# Side-chain swaps at the interface between a minibinder and a ParA family protein

A loop lysine stood out in the target site, met by the starting binder at both its side chain and its backbone. The target was a ParA family protein from Eubacteriales, and the binder was a helical miniprotein of 84 residues. All structures and binding effects described here were computed and, however reasonable, remain unmeasured.

Target sequence: MNIRRNNIMKTICIAGLKGGIGKTTTTTTLAYLLQAEKEKRVLLIDADCQANATMTYDVEPSDDGIADIMSYALKGDTPDIKSHIITTDYGVDIVPSSPGLQVVNGRLQVEKEHSQIDVLKRALSEIENEYDYCIIDCGLQLDITVLNAICASNLVLSPHKIGGFEEQGSDVLDEILIQLSNTDIGENISLRRFVTLFRKNKTMCNFLLATQEKYDSTLMPSYVRESVQVIKNSMMSGPLPYNFKNCIAVKDYRQLLDDVLEVMA

Starting binder sequence: MTEEEFLEEAKERFREYAEKAREKLKDDPELIERLERMVDEALSAKTFEQALDFILKYPDPDNPHMFVLYFIMLVMLDRFRKSQ

Predicted structure:
Amino acid sequence: MNIRRNNIMKTICIAGLKGGIGKTTTTTTLAYLLQAEKEKRVLLIDADCQANATMTYDVEPSDDGIADIMSYALKGDTPDIKSHIITTDYGVDIVPSSPGLQVVNGRLQVEKEHSQIDVLKRALSEIENEYDYCIIDCGLQLDITVLNAICASNLVLSPHKIGGFEEQGSDVLDEILIQLSNTDIGENISLRRFVTLFRKNKTMCNFLLATQEKYDSTLMPSYVRESVQVIKNSMMSGPLPYNFKNCIAVKDYRQLLDDVLEVMA
Amino acid sequence: MTEEEFLEEAKERFREYAEKAREKLKDDPELIERLERMVDEALSAKTFEQALDFILKYPDPDNPHMFVLYFIMLVMLDRFRKSQ
Repeated sequence: MNIRRNNIMKTICIAGLKGGIGKTTTTTTLAYLLQAEKEKRVLLIDADCQANATMTYDVEPSDDGIADIMSYALKGDTPDIKSHIITTDYGVDIVPSSPGLQVVNGRLQVEKEHSQIDVLKRALSEIENEYDYCIIDCGLQLDITVLNAICASNLVLSPHKIGGFEEQGSDVLDEILIQLSNTDIGENISLRRFVTLFRKNKTMCNFLLATQEKYDSTLMPSYVRESVQVIKNSMMSGPLPYNFKNCIAVKDYRQLLDDVLEVMA
Repeated sequence: MTEEEFLEEAKERFREYAEKAREKLKDDPELIERLERMVDEALSAKTFEQALDFILKYPDPDNPHMFVLYFIMLVMLDRFRKSQ
């Protein structure tokens, strides 16, 4: 089964439009587990202007990363992504982010002369034989960069915190994929959700059942439980499984990763 | 196909999503008024550039429905350009 591949990179976009749902933790954790435990060559792209994934991997935020890559769309050029890749001490390579990305996104929204939705996809095609997986950490607000991350991905993976309120951001991701359907771009993009910050109690189990009914086959069977080590890790350098190899959240992320790899097989 | 033909298809998708957005926002009269003004202007457009300019007059970064409406026009513009 594993020899059929032509070694073409598979891209996962971690998208979520609500803060505090474990988006960056998911990105940085899955990237590390793929490299350290599955022995894959992994590229992490930090596409969030807050640069949390960049800082987690002990890299300084820099405009010489996703911000510069996206700025090529202003001229209709293909960016040189390879010159923006930084090797980390954790075995994962990274394209860093910075607050400057927000300025580039603002300019891209008003620029109308060039194609704007496939910039990152074109950039990634230049290195598709260099990595087994690319994982993209998206920002919280829909913008041209998040759209590019979705368009470049094979799987959009959305952490979902369950509760009593309607989740607009998750339903909006469905609509984005509907609009991409029947285009060359949308041909190979799947959307999957998984429950985060889960606590086993009666109320949360009832919400889980409702979520399963709403999303059906687009909800992953894995969930990630709440863990104090996630909060502790936010004050440290290094991804969660590097610092807390056996905490409950990392155990759950291992199962999630196996399910993700099955979906992408 | 012409720009006008692609734009008319985009407007149909735009109208369909605007109905979904109205239902989602029905309990917020201020947001509904803003949505309706943006929709009326965007549907009056004769080019994609004009439609995008009209939509961008109503920025609301905390309202993802406004971005979906913008995205519909952007995707169809991309399809138009690639068909040339």

That lysine, K112, faced binder helix 3, while helix 4 ran across a largely nonpolar target surface including L142, L147, I176 and L180. Every target residue discussed here is numbered above 100, and lower numbers belong to the binder. Each trial applied one or more swaps to the best design so far, called the reference.

## 1. F67M+Y70F

The predicted effect of F67M+Y70F, both in helix 4, was positive, and the variant became the reference. M67 kept the phenylalanine's contact with target L142 but not with D143. F70 rested against Q109, which the tyrosine had only grazed. Removing the hydroxyl may have let the ring settle closer, although neither swap was tested alone.

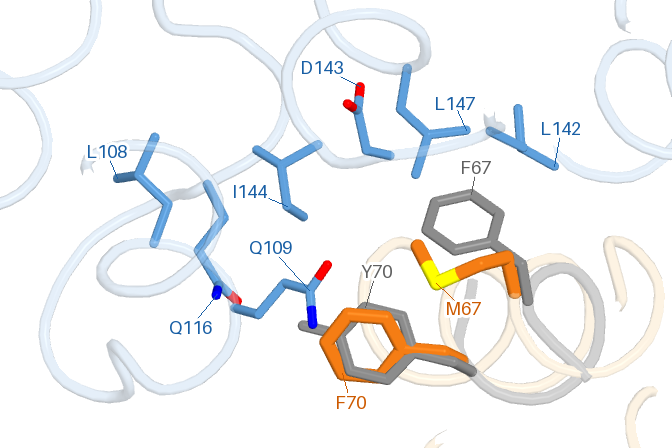
F67M+Y70F near target Q109, L142 and D143, with old side chains in gray, new ones in orange and target residues in blue. Only one of the repeated predictions is pictured each time, with dashes for its possible hydrogen bonds; the text goes by what most predictions agree on, which may be fewer bonds.

## 2. P59L

The loop swap P59L had a positive predicted effect and was carried forward. Proline had made no stable contact, whereas leucine reached target Q109, plausibly covering more of its side chain. In helix 4, V75 gained contact with target L180 and L74 lost I117, so a shift in seating may also have contributed.

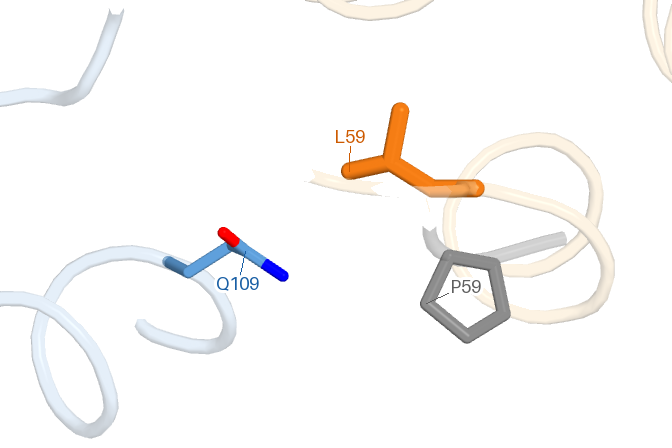
P59L beside target Q109.

## 3. L52Y+D78K

For L52Y+D78K the predicted effect was negative, and the reference stood. In helix 3, Y52 stayed against target K112 and added a hydrogen bond to Q116. In helix 4, K78 replaced a like-charge pairing with target D118 by a salt bridge, but gave up the hydrogen bond to S115. These mostly attractive changes did not explain the result, though packing lost at V68 and F70 may have offset them.

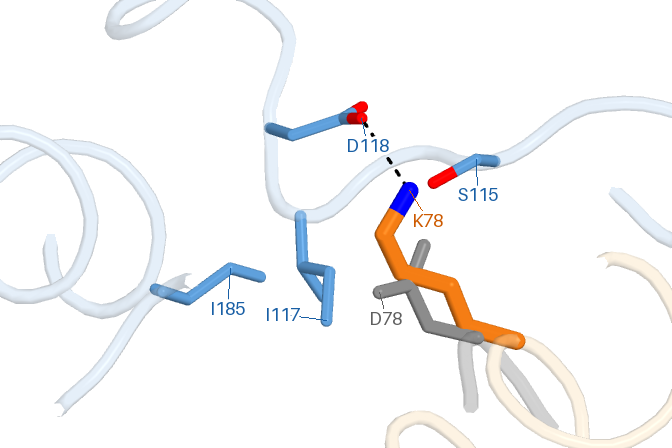
D78K among target S115, I117, D118 and I185.

## 4. E49K+L56E+V68E+L74R

E49K+L56E+V68E+L74R had a strongly negative predicted effect and was discarded. K49 gained a salt bridge to target E113, but E56 lost the leucine's contact with Q109, and E68 placed an acid beside target E175. R74 hydrogen-bonded to the backbone of E111 and H114 while lying against nonpolar I144. Charging three hydrophobic positions probably cost more than the new polar contacts returned.

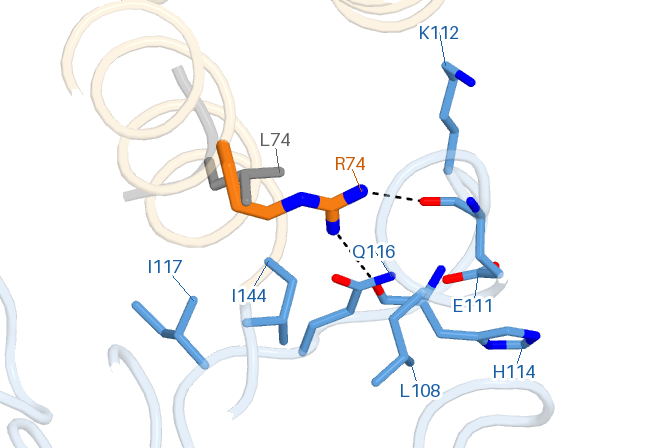
L74R with target E111, H114, Q116 and I144.

## 5. F70H+R79K

The prediction for F70H+R79K was essentially neutral, leaving the reference in place. The smaller, more polar H70 only brushed target Q109 and I144, where phenylalanine had sat firmly. Further along helix 4, K79 largely withdrew from T183. New contacts elsewhere, including those of F71 with target I117 and C151, may have compensated.

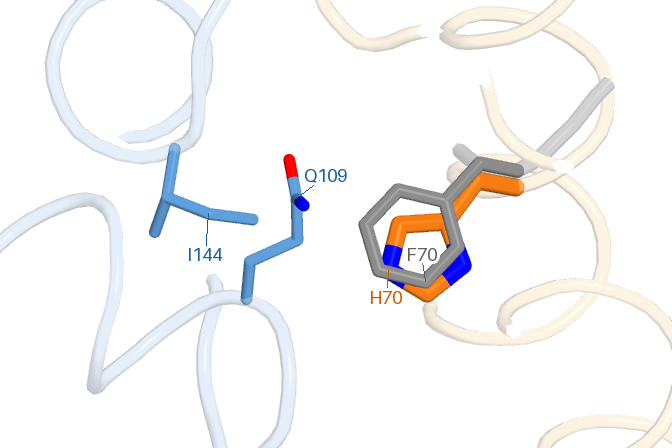
F70H next to target Q109 and I144.

## 6. L59N+M67L

A large negative predicted effect followed L59N+M67L, and neither swap was kept. N59 lost most of the leucine's contact with target Q109, whereas L67 still met L142. The bond from D62 to Q141 and the contact of F70 with I144 also disappeared. Given trial 2, removing L59 was a likely cause, but the branched side chain at 67 could have shared the blame.

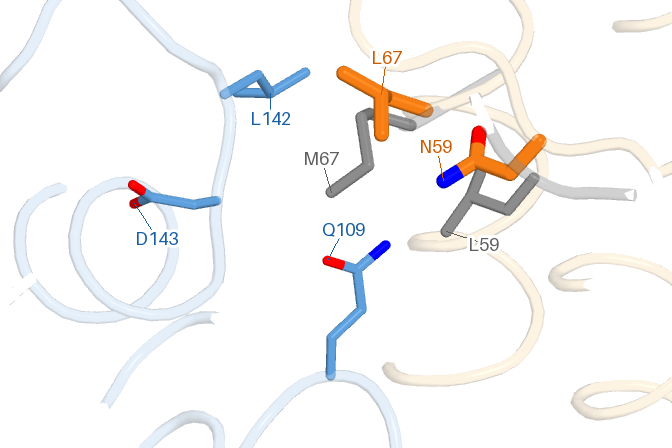
L59N+M67L with target Q109, L142 and D143.

## 7. R81P

R81P, near the end of helix 4, was negative in its predicted effect and was set aside. Arginine had hydrogen-bonded to the target backbone at K112 and H114, while proline found no lasting partner. Neighbouring K82 also lost its salt bridge to D118. Because proline lacks a backbone amide hydrogen, it may have disturbed the helix as well as removing an anchor.

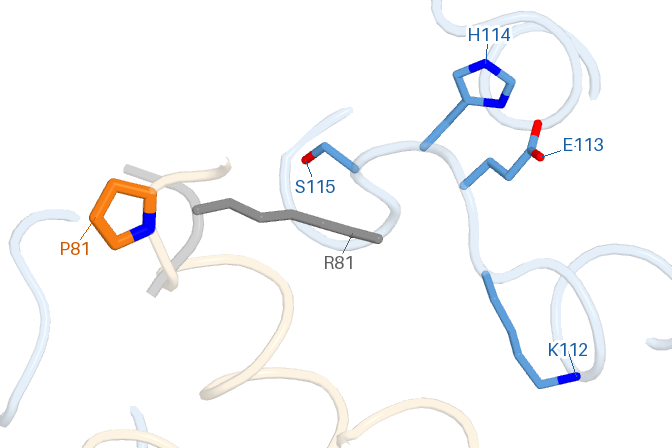
R81P opposite target K112, E113, H114 and S115.

## 8. R13N+H65Y+F70H+D78H

Together, R13N+H65Y+F70H+D78H made no appreciable difference to the prediction and were not retained. In helix 1, N13 lost the arginine's hydrogen bond to target Q179. In helix 4, Y65 made fuller contact with V172, and H70 kept Q109 but not I144. H78 gave up the bond to S115 and lay against I117, D118 and I185 without the aspartate's negative charge. Gains and losses may have cancelled.

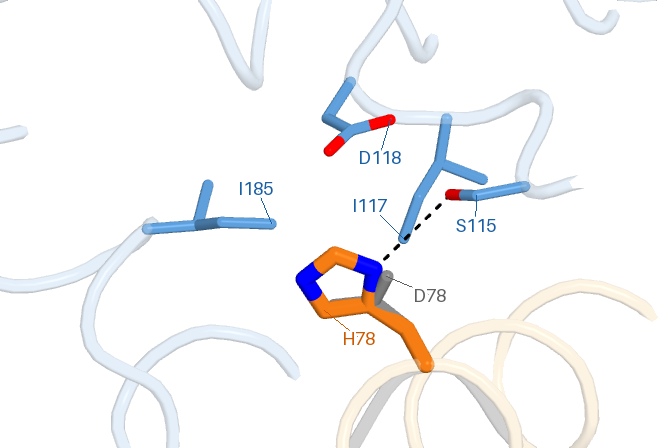
D78H among target S115, I117, D118 and I185.

## 9. R79K

On its own, R79K had a neutral predicted effect, so the reference was unchanged. Arginine had leaned on target T183, whereas lysine hydrogen-bonded to the backbone of N182. Either long, basic side chain seemed to suit this edge of the site.

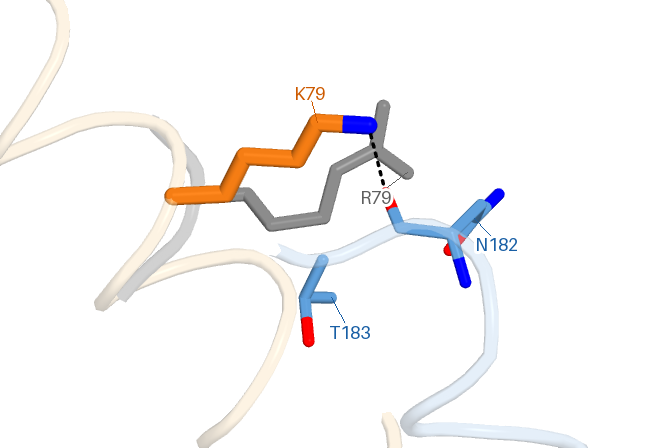
R79K beside target N182 and T183.

## 10. D53E+P64L+I72Q+V75M

The predicted effect of D53E+P64L+I72Q+V75M was strongly negative, and the set was dropped. Despite keeping its charge, E53 lost the salt bridge to target K112, and L52 parted from the same lysine. Helix 4 gained contacts: L64 met L142 and V172, Q72 hydrogen-bonded to Q179, and M75 spanned Q179 and L180. However, V68 left V172 and E175. Longer side chains may have displaced the binder, though no single swap could be blamed.

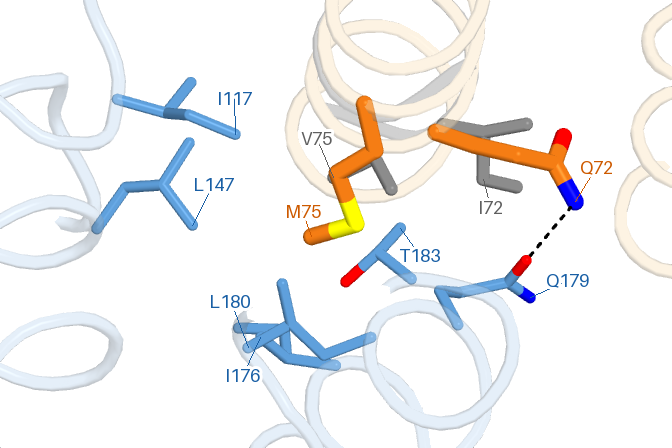
I72Q+V75M near target I176, Q179 and L180.

## 11. L52A+L56F+P61L+R79A

With L52A+L56F+P61L+R79A, the predicted effect was negative and the reference remained. The alanines lost the contacts of L52 with target K112 and of R79 with T183. F56 met Q109 and V110 as leucine had, and loop residue 61 stayed marginal. The truncations offered the simplest explanation, since the larger residues added no firm contact in return.

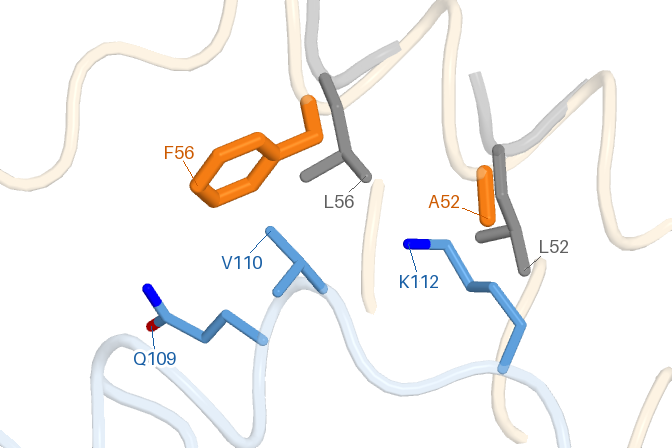
L52A+L56F with target Q109, V110 and K112.

## 12. D62Y+K82V

D62Y+K82V left the prediction about level and was not adopted. In the loop, Y62 lay against target Q141 instead of hydrogen-bonding to it, and V82 could not form the lysine's salt bridge to D118. Both polar links may have been worth little, as is common where water competes for the same groups.

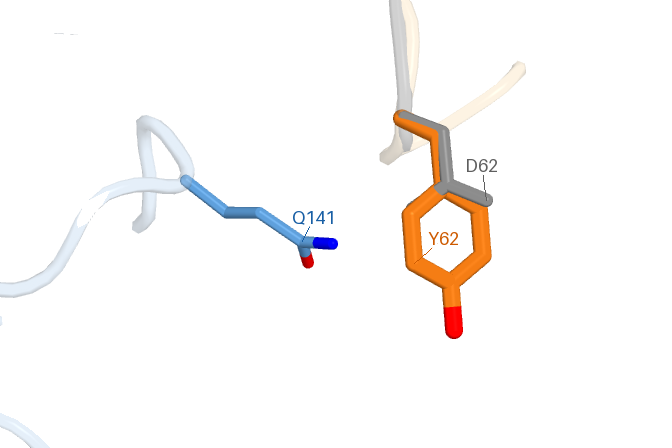
D62Y beside target Q141.

## 13. K20N

The helix 1 swap K20N had no clear predicted effect, and the reference kept its lysine. The shorter, uncharged asparagine lost the salt bridge to target E175, and F70 slipped from I144. Neither contact appeared essential.

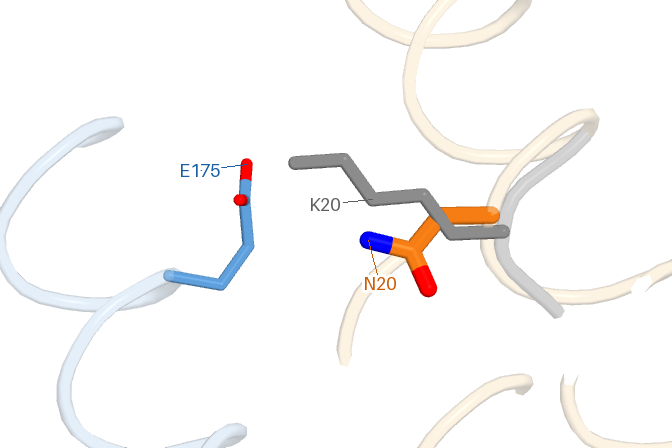
K20N opposite target E175.

## 14. F71I+K82N

F71I+K82N was predicted to be neutral and was not carried forward. I71 preserved the ring's hydrophobic contacts with target L142, L147 and I176, losing D143, which suggested that nonpolar character mattered more here than aromaticity. N82 gave up the salt bridge to D118, again without evident cost.

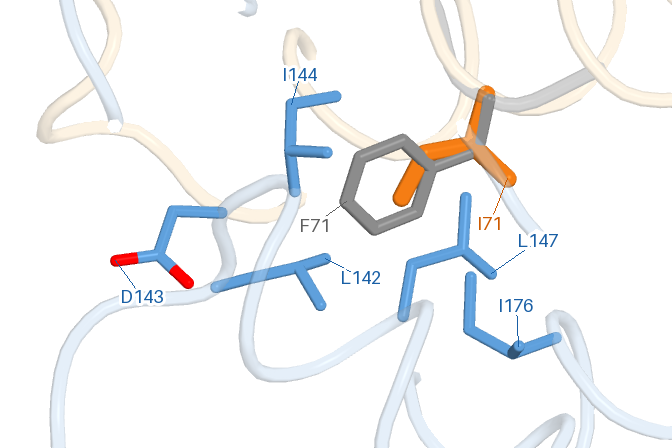
F71I among target L142, D143, L147 and I176.

## 15. R13N+L56V+V75I+R79K

The combination R13N+L56V+V75I+R79K produced a positive predicted effect and became the reference. I75, one carbon larger than valine, kept target L180 and added Q179, while L74 settled against I144. K79 again bonded to the backbone of N182. N13 lost its bond to Q179, and V56 drew back from Q109 and V110. Since R79K alone had been neutral, fuller packing at 75 was a plausible contributor, but it was never isolated, and methionine had reached the same residues in the unfavorable trial 10.

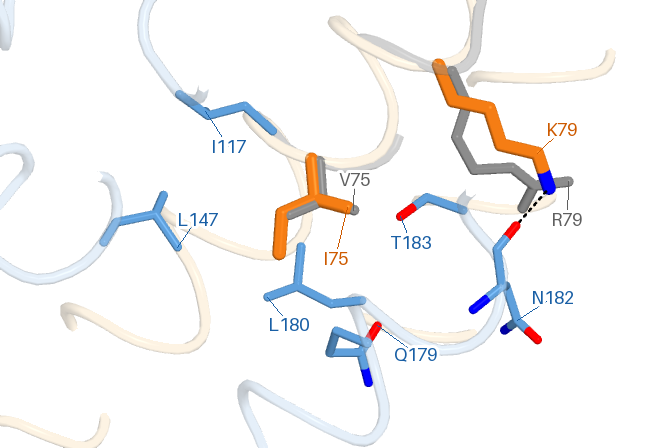
V75I+R79K near target Q179, L180, N182 and T183.

## 16. K20R

Little changed in the prediction with K20R, and the reference stood. Arginine formed a salt bridge with target E175 just as lysine had. Taken with K20N, this suggested a tolerant position.

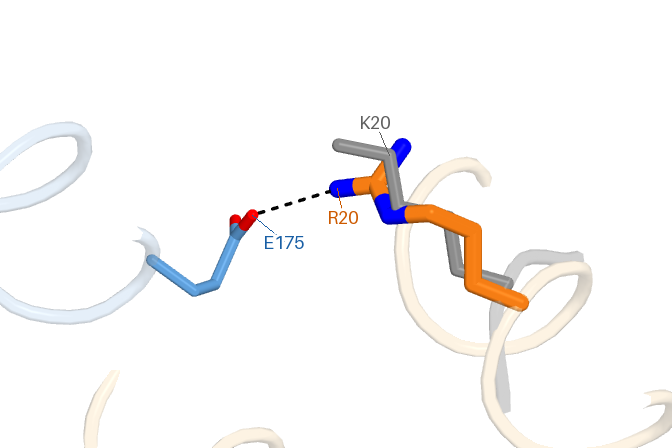
K20R opposite target E175.

## 17. D62G

The predicted effect of D62G was negligible, so aspartate was retained. Glycine lost the hydrogen bond to target Q141 and made only a glancing contact. As with tyrosine at this position, the bond appeared dispensable.

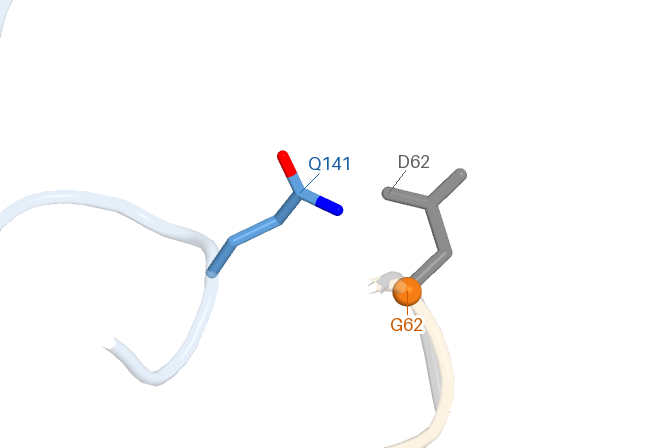
D62G beside target Q141.

## The resulting design and the target's preferences

The best design came from trial 15 and ranked far above the start in the predictions. It carried R13N+L56V+P59L+F67M+Y70F+V75I+R79K.

Final binder sequence: MTEEEFLEEAKENFREYAEKAREKLKDDPELIERLERMVDEALSAKTFEQALDFIVKYLDPDNPHMMVLFFIMLIMLDKFRKSQ

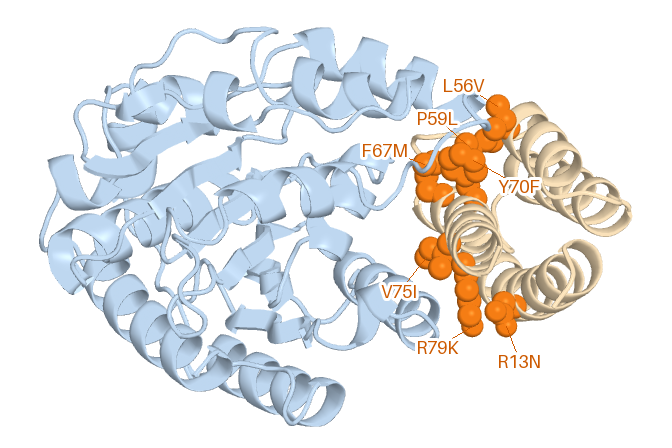
The final complex, with the target in pale blue, the binder in pale orange and side chains that differ from the start as orange spheres.

The predictions favored a hydrophobic face on helix 4, with M67 against target L142, F70 and L74 against I144, phenylalanine or isoleucine at 71 against L147 and I176, and I75 against Q179 and L180. Leucine at 59, facing Q109, was the only improvement shown by a single swap. Around the target's K112 loop, the favored designs kept L52 and D53 at the lysine and R81 bonded to the backbone. Positions 20, 62 and 82 tolerated losing their polar links, and 79 accepted lysine or arginine.

The predictions disfavored proline at 81 and, on the evidence of combined swaps, charges at 56, 68 and 74, asparagine at 59, and alanines at 52 and 79. Added salt bridges and hydrogen bonds did not rescue variants that gave up existing packing.